The surface that this minibinder covers is a stretch of short helices and loops, where exposed nonpolar side chains lie among charged and polar ones. It belongs to an HNH endonuclease signature motif containing protein from Enterococcus, and the sequence shown may be just one domain of that protein.

Target: MRYNKDNIRYARFYASSQWKKLRRTKLADQPLCEECLRNGKITSATIVHHKTEVKEDWDKRLDYDTLESICQSCHNKEHKKVYNRKRL

Starting binder, 91 residues: NRKLRKIENDLILALRALGVAKSPAQRDLIFRAMLKNVLKELKKHGYDEAYREVKRYLEEARRKHKAGEIKTLRQMARVIRRLIRMIRRAM

In silico complex, binder last:
Amino acid sequence: MRYNKDNIRYARFYASSQWKKLRRTKLADQPLCEECLRNGKITSATIVHHKTEVKEDWDKRLDYDTLESICQSCHNKEHKKVYNRKRL
Amino acid sequence: NRKLRKIENDLILALRALGVAKSPAQRDLIFRAMLKNVLKELKKHGYDEAYREVKRYLEEARRKHKAGEIKTLRQMARVIRRLIRMIRRAM
């Protein structure tokens, strides 16, 4: 399977120092999993993701307000939901 | 007492998160979530005496919170620190 240039762009972004700095800032500001928090659960966050996928709006990739702190479990559940939609 | 230690650690994490929260709305969300979380975990794991004691205390804390008597970081932290002491006594 061939990678297209957009996939290379995203990989380079997530490896960039600007993203890594922004990620650390977000986790320091919100150390709790926001999905768990909405459900009344206190869970430490270890992942930062974009609420709007970077490929949907490239210009907002460094926009702090698009970021959400989450735990690994919630992150895995989102991947499972995307996978299930593709198979339907 | 492994489950009680986890509940204590959750309370400590909530206390730290309150300290770095960027807005009063965020502090309020963390506070309410922690009160719900501690009761849920105590009931789930069968700590009935601790559950009843914490529930009784939280009925008053929730009333005060609704009345606007628990608003500030210091006031919320005081409630969470009290909960930590109650969990430690249950161990």

The starting binder meets the target with its first helix, its second helix and the loop between them. All structures and binding effects here are computed predictions, and none comes from an experiment. Every substitution is in the binder, and each mutant is built from and compared with the current lead, the best design up to that point.

What happens when glutamine 26, in the second helix, changes to methionine?

Result: A predicted gain, and the mutant becomes the current lead. Glutamine only grazes target Gln30 and Leu37, and methionine lies just as lightly against these and Glu34. Elsewhere, binder Ala33, Lys36 and Asn37 gain contacts with target Leu37, Gly40 and Lys41 respectively, while binder Leu13 leaves target Ile42 and binder Val20 leaves target Pro31. A flexible, nonpolar side chain may help the second helix settle onto the target.

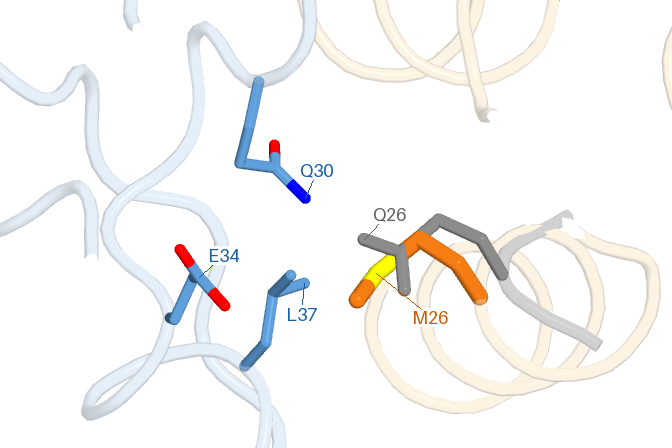
Glutamine 26 to methionine beside target Gln30, Glu34 and Leu37, with the old side chain gray, the new one orange and target residues blue. In every panel, a dashed line is a polar contact in that particular model; only those that persist from model to model count as bonds in the text.

How does the binder fare with valine 20 to proline and serine 23 to lysine, both in the loop?

Result: The pair is predicted to strengthen binding and is carried forward. Proline rests on target Asp29, as valine does in the lead. Serine has no lasting partner, whereas lysine forms a salt bridge with target Asp65. Binder Asn37 gains a backbone-to-backbone hydrogen bond with target Gly40, although binder Leu13 and Met34 lose packing. A stiffer loop, the new charge pair or both could be responsible.

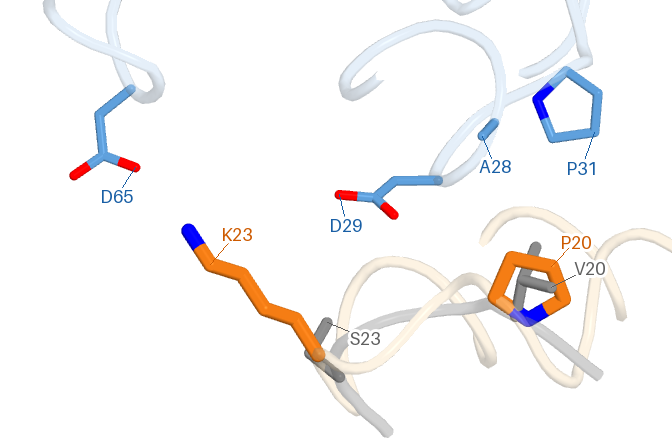
Valine 20 to proline and serine 23 to lysine, with target Ala28, Asp29, Pro31 and Asp65.

What follows from lysine 23 to arginine in the loop, together with alanine 33 to serine in the second helix?

Result: A large predicted loss, so the lead stands. Arginine fails to keep the salt bridge with target Asp65. Serine retains alanine's contacts with target Leu37 and Gly40 and adds a hydrogen bond to the Leu37 backbone, but binder Lys36 and Asn37 lose their contacts around target Gly40 and Lys41. This mutant alone cannot separate the two substitutions.

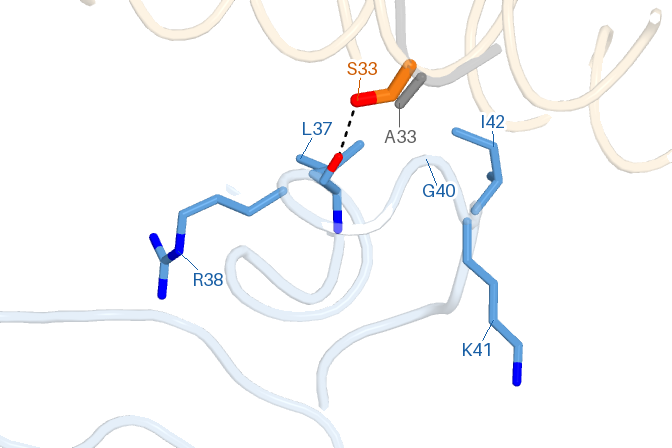
Alanine 33 to serine near target Leu37, Arg38 and Gly40.

What is the effect of methionine 34 to alanine with lysine 40 to arginine, both in the second helix?

Result: This mutant is superior by the score and takes over as the current lead. Position 34 only skims target Ile42 with either side chain. Lysine 40 brushes target Asn39 and Gly40, whereas arginine hydrogen-bonds to the Gly40 backbone and lies against target Lys41. These new contacts are a plausible cause, although arginine is not tested alone.

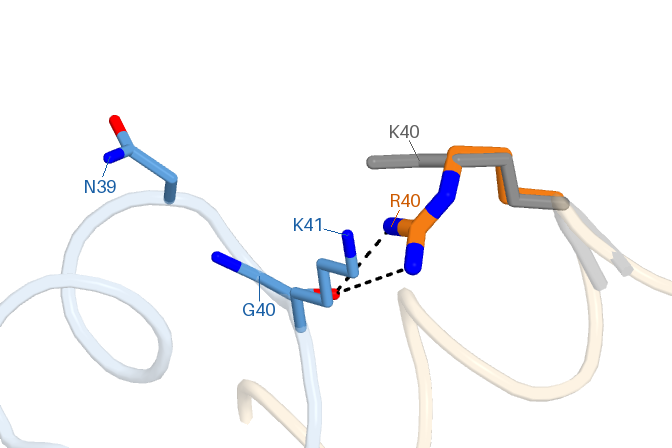
Lysine 40 to arginine beside target Asn39, Gly40 and Lys41.

How does proline 20 to aspartate in the loop, combined with isoleucine 30 to tryptophan in the second helix, turn out?

Result: It gives a far poorer predicted binder and is set aside. The mutant cannot be placed reliably on the target, so its contacts are unknown. In the lead, proline touches target Asp29 and isoleucine sits against target Leu32 and Leu37. Aspartate might repel Asp29, and tryptophan might be too bulky for the leucine patch.

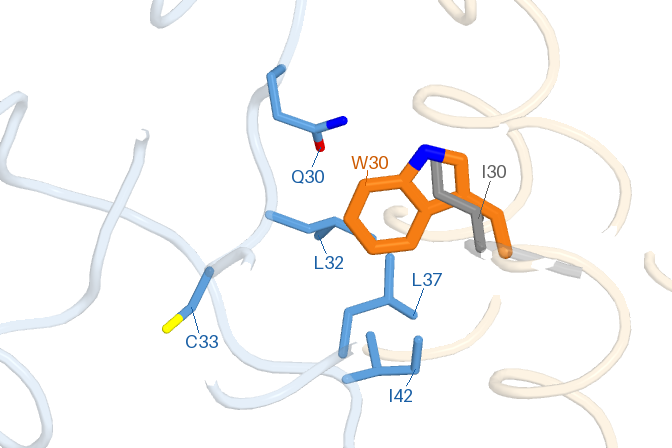
Isoleucine 30 to tryptophan among target Leu32, Cys33, Leu37 and Ile42.

What about methionine 26 to lysine plus asparagine 37 to tryptophan, both in the second helix?

Result: The combination is predicted to be very damaging and is not kept. Lysine replaces packing on target Glu34 with a salt bridge, but also approaches the like charge of the target's own Lys26. Tryptophan still touches target Lys41 and Ile42, without asparagine's hydrogen bonds to the Gly40 and Ile42 backbones. Binder Lys22 loses its salt bridge to target Asp29, and binder Lys36 and Arg40 lose their links to target Gly40. Repulsion and lost hydrogen bonds may both contribute.

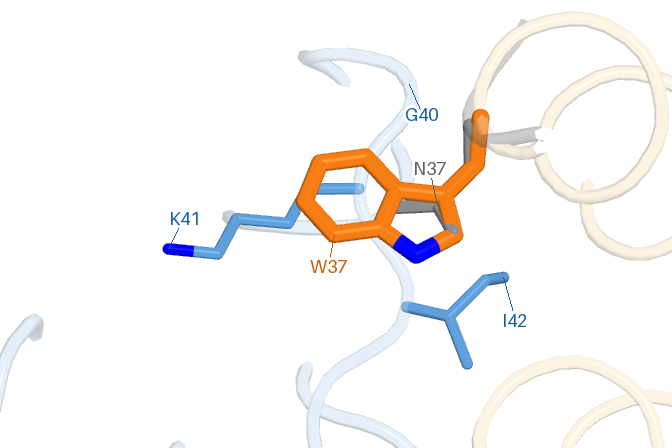
Asparagine 37 to tryptophan beside target Gly40, Lys41 and Ile42.

How does methionine 26 to phenylalanine compare with the current lead?

Result: It is inferior by the score, and methionine stays. The ring keeps the contact with target Glu34 and adds Gln30. Farther along the helix, however, binder Asn37 loses its hydrogen bonds to target Gly40 and Ile42 and its packing on Lys41. A rigid ring may shift the helix enough to cost more than it adds locally.

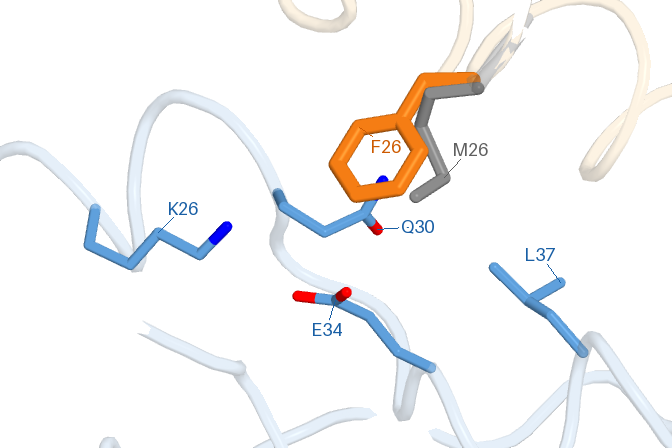
Methionine 26 to phenylalanine near target Lys26, Gln30, Glu34 and Leu37.

What does asparagine 37 to arginine do?

Result: It is predicted to weaken binding and is dropped. Arginine touches target Ile42 but gives up the Lys41 contact and the hydrogen bonds to the target backbone. Binder Lys22 also loses its salt bridge, and binder Lys36 leaves target Gly40. The long side chain probably fits this target loop less well than a compact amide.

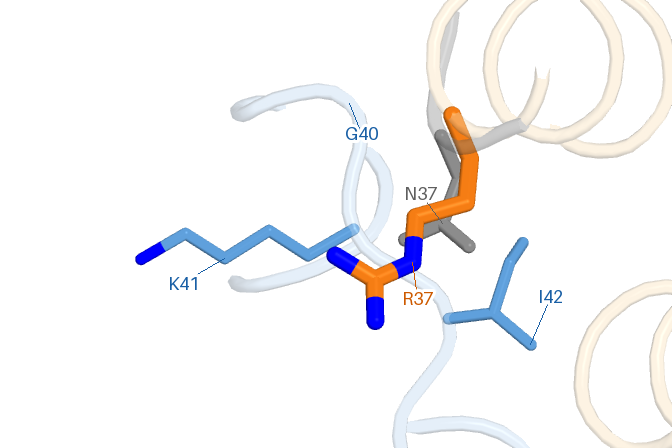
Asparagine 37 to arginine with target Gly40, Lys41 and Ile42.

In the binder's loop, what comes of lysine 22 to leucine?

Result: The substitution is predicted to be tolerated, with no clear change, and the lead is retained. Lysine's packing and salt bridge with target Asp29 give way to leucine packing on target Gln30. Binder Ala21 replaces Pro20 against Asp29, and binder Asn37 loses its contacts with target Gly40 and Lys41. The salt bridge seems dispensable, perhaps because the new packing compensates.

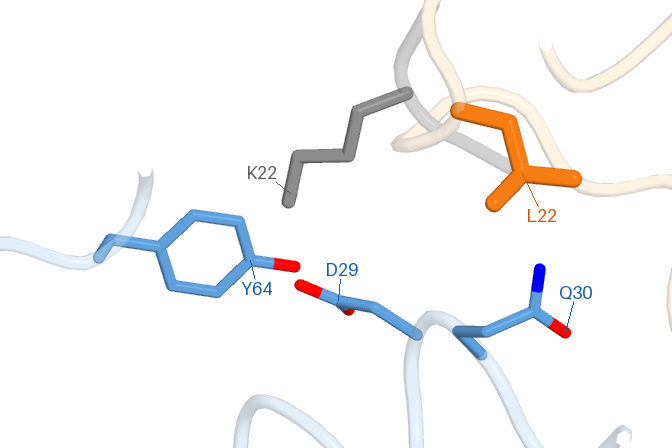
Lysine 22 to leucine near target Asp29, Gln30 and Tyr64.

What happens with alanine 17 to isoleucine in the first helix and leucine 29 to arginine in the second?

Result: The predicted loss is large, and neither is adopted. No dependable model of the complex emerges. In the lead, alanine fits against target Pro31 and Leu32, and leucine against target Leu37 and Arg38. Branched isoleucine could crowd the first site, while arginine could bring like charges together at the second.

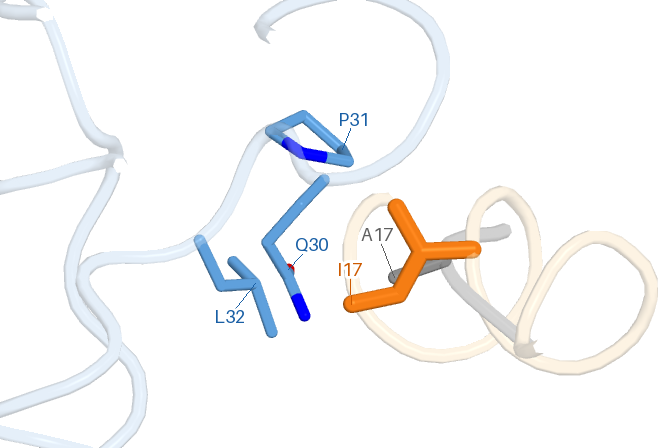
Alanine 17 to isoleucine beside target Gln30, Pro31 and Leu32.

How does the binder respond to proline 20 to phenylalanine along with methionine 26 to phenylalanine?

Result: The mutant is far inferior by the score and is discarded. Phe20 touches target Asp29 as proline does, and Phe26 extends its contacts from target Glu34 to Gln30 and Leu37. Binder Asn37 parts from target Gly40 and Lys41. The loss exceeds that of Phe26 alone, suggesting an added cost from replacing proline, which the contacts do not explain.

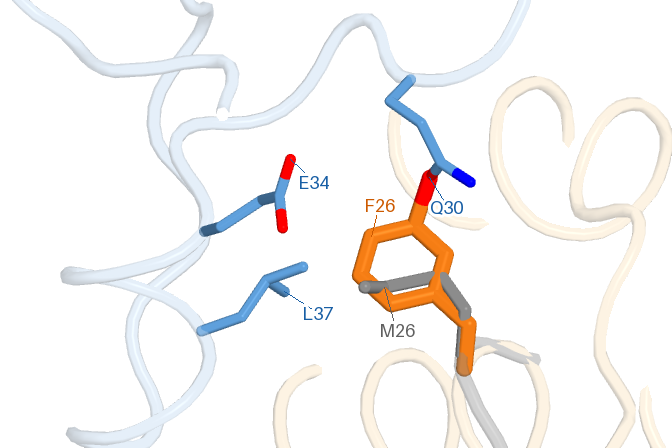
Methionine 26 to phenylalanine with target Gln30, Glu34 and Leu37.

What is the outcome of alanine 33 to lysine?

Result: A poorer predicted binder, so alanine remains. Lysine keeps the contacts with target Leu37 and Gly40, and adds packing on Arg38 and a hydrogen bond to its backbone. Meanwhile binder Met26, Leu29 and Lys36 lose target Glu34, Arg38 and Gly40 respectively. The longer side chain may make room for itself at its neighbours' expense.

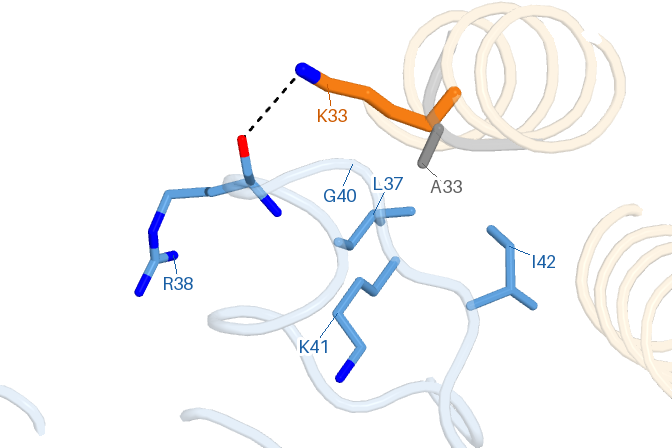
Alanine 33 to lysine near target Leu37, Arg38 and Gly40.

How does alanine 33 to serine fare on its own?

Result: Predicted binding is essentially unchanged, and the lead stays. Serine preserves the packing on target Leu37 and Gly40 and hydrogen-bonds to the Leu37 backbone, while binder Asn37 loses target Gly40 and Lys41. Serine appears small enough to fit. The earlier loss with lysine 23 to arginine therefore probably reflects that substitution or the pairing, although the lead has changed since then.

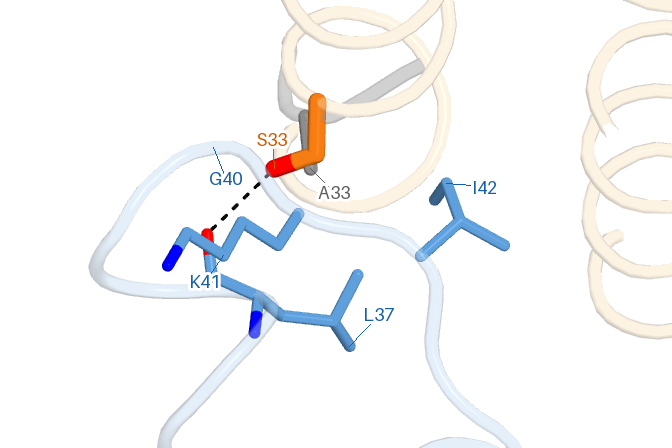
Alanine 33 to serine with target Leu37, Gly40, Lys41 and Ile42.

In the first helix, what do aspartate 10 to asparagine and alanine 17 to arginine do together?

Result: They are predicted to weaken binding greatly and are not carried forward. Position 10 touches target Ile42 either way. Arginine keeps alanine's contacts with target Pro31 and Leu32 and hydrogen-bonds to the Asp29 backbone, but binder Pro20 leaves Asp29 and binder Asn37 loses target Gly40 and Lys41. Crowding at 17 is a possible cause, as is removing the charge at 10.

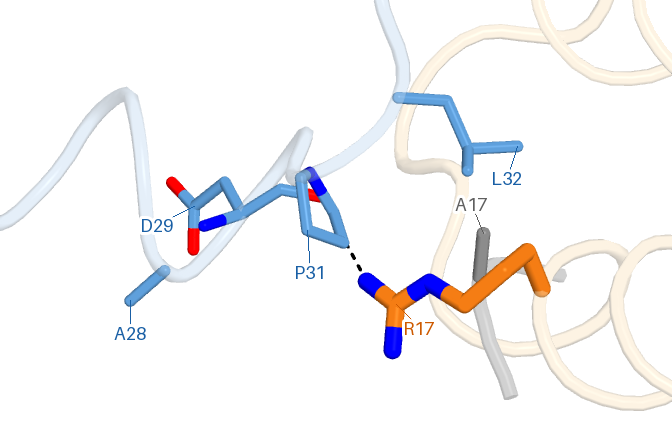
Alanine 17 to arginine beside target Ala28, Asp29, Pro31 and Leu32.

What follows from leucine 29 to glutamate with alanine 33 to histidine?

Result: A large predicted loss leaves the lead in place. The mutant's position on the target is too uncertain to assign contacts. Both original side chains touch target Leu37, so a charge at 29 or a ring at 33 could disrupt that nonpolar packing.

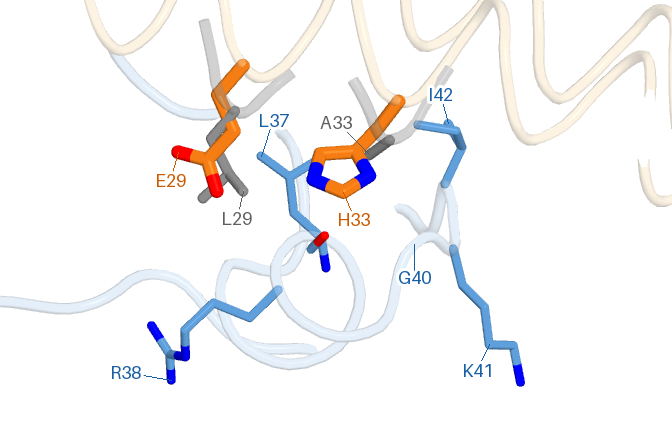
Leucine 29 to glutamate and alanine 33 to histidine near target Leu37, Arg38 and Gly40.

Where does asparagine 37 to histidine rank?

Result: It is about level by the score and does not replace the lead. Histidine reproduces asparagine's backbone-to-backbone hydrogen bond with target Gly40, its packing on Lys41 and Ile42, and its hydrogen bond to the Ile42 backbone. Tryptophan and arginine lack these hydrogen bonds, which suggests that the site suits a modestly sized polar side chain.

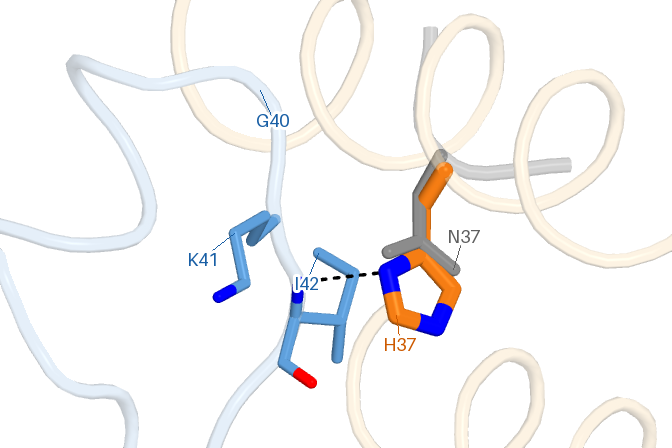
Asparagine 37 to histidine beside target Gly40, Lys41 and Ile42.

What does alanine 33 to histidine do by itself?

Result: It is predicted to be very damaging and is rejected. Alanine fits closely against target Leu37 and Gly40, whereas histidine yields no trustworthy bound arrangement. The ring probably lacks room, and this substitution could by itself account for the loss seen when it accompanies glutamate 29.

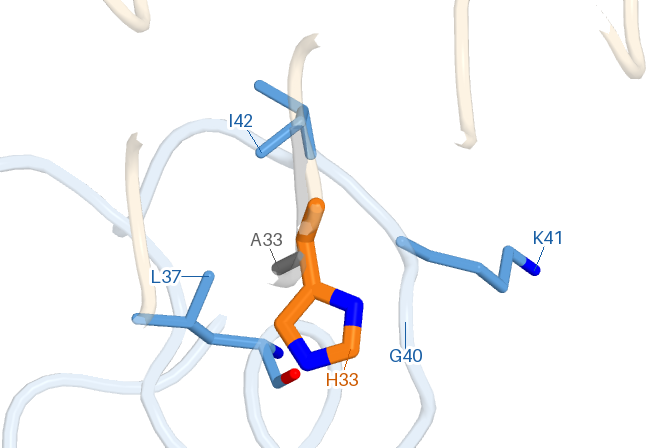
Alanine 33 to histidine with target Leu37, Gly40, Lys41 and Ile42.

The best design of the series combines glutamine 26 to methionine, valine 20 to proline, serine 23 to lysine, methionine 34 to alanine and lysine 40 to arginine. It is a far better predicted binder than the start, and its interface is modelled with confidence.

Final binder: NRKLRKIENDLILALRALGPAKKPAMRDLIFRAALKNVLRELKKHGYDEAYREVKRYLEEARRKHKAGEIKTLRQMARVIRRLIRMIRRAM

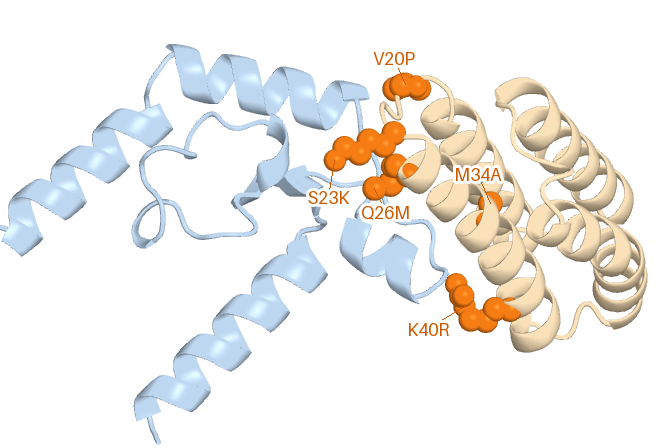
The whole final complex, with the target pale blue, the binder pale orange and the side chains that differ from the start as orange spheres.

Against this target, the predictions favor a close-fitting nonpolar centre, with binder Ala17 on target Pro31 and Leu32, and binder Leu29 and Ile30 around target Leu37. Larger or charged replacements at these positions accompany large predicted losses, although each is tested only in a pair. The evidence is clearer at binder position 33, where a small side chain, alanine or serine, is favored over lysine and especially histidine. At position 26, flexible methionine is preferred to glutamine or phenylalanine.

Along the target loop from Gly40 to Ile42, the predictions favor hydrogen bonds to the backbone, supplied by asparagine or histidine at binder position 37 and probably helped by arginine at 40. Binder Asp10 and Lys36 add packing there. Arginine at 37 is disfavored, and tryptophan may be too.

In the binder's loop, the predictions favor Pro20 and Lys23 as a pair, although the salt bridge from Lys23 to target Asp65 is not among the final modelled contacts, and position 22 accepts lysine or leucine. Throughout, they argue against bulk that adds a local contact while loosening the rest of the interface.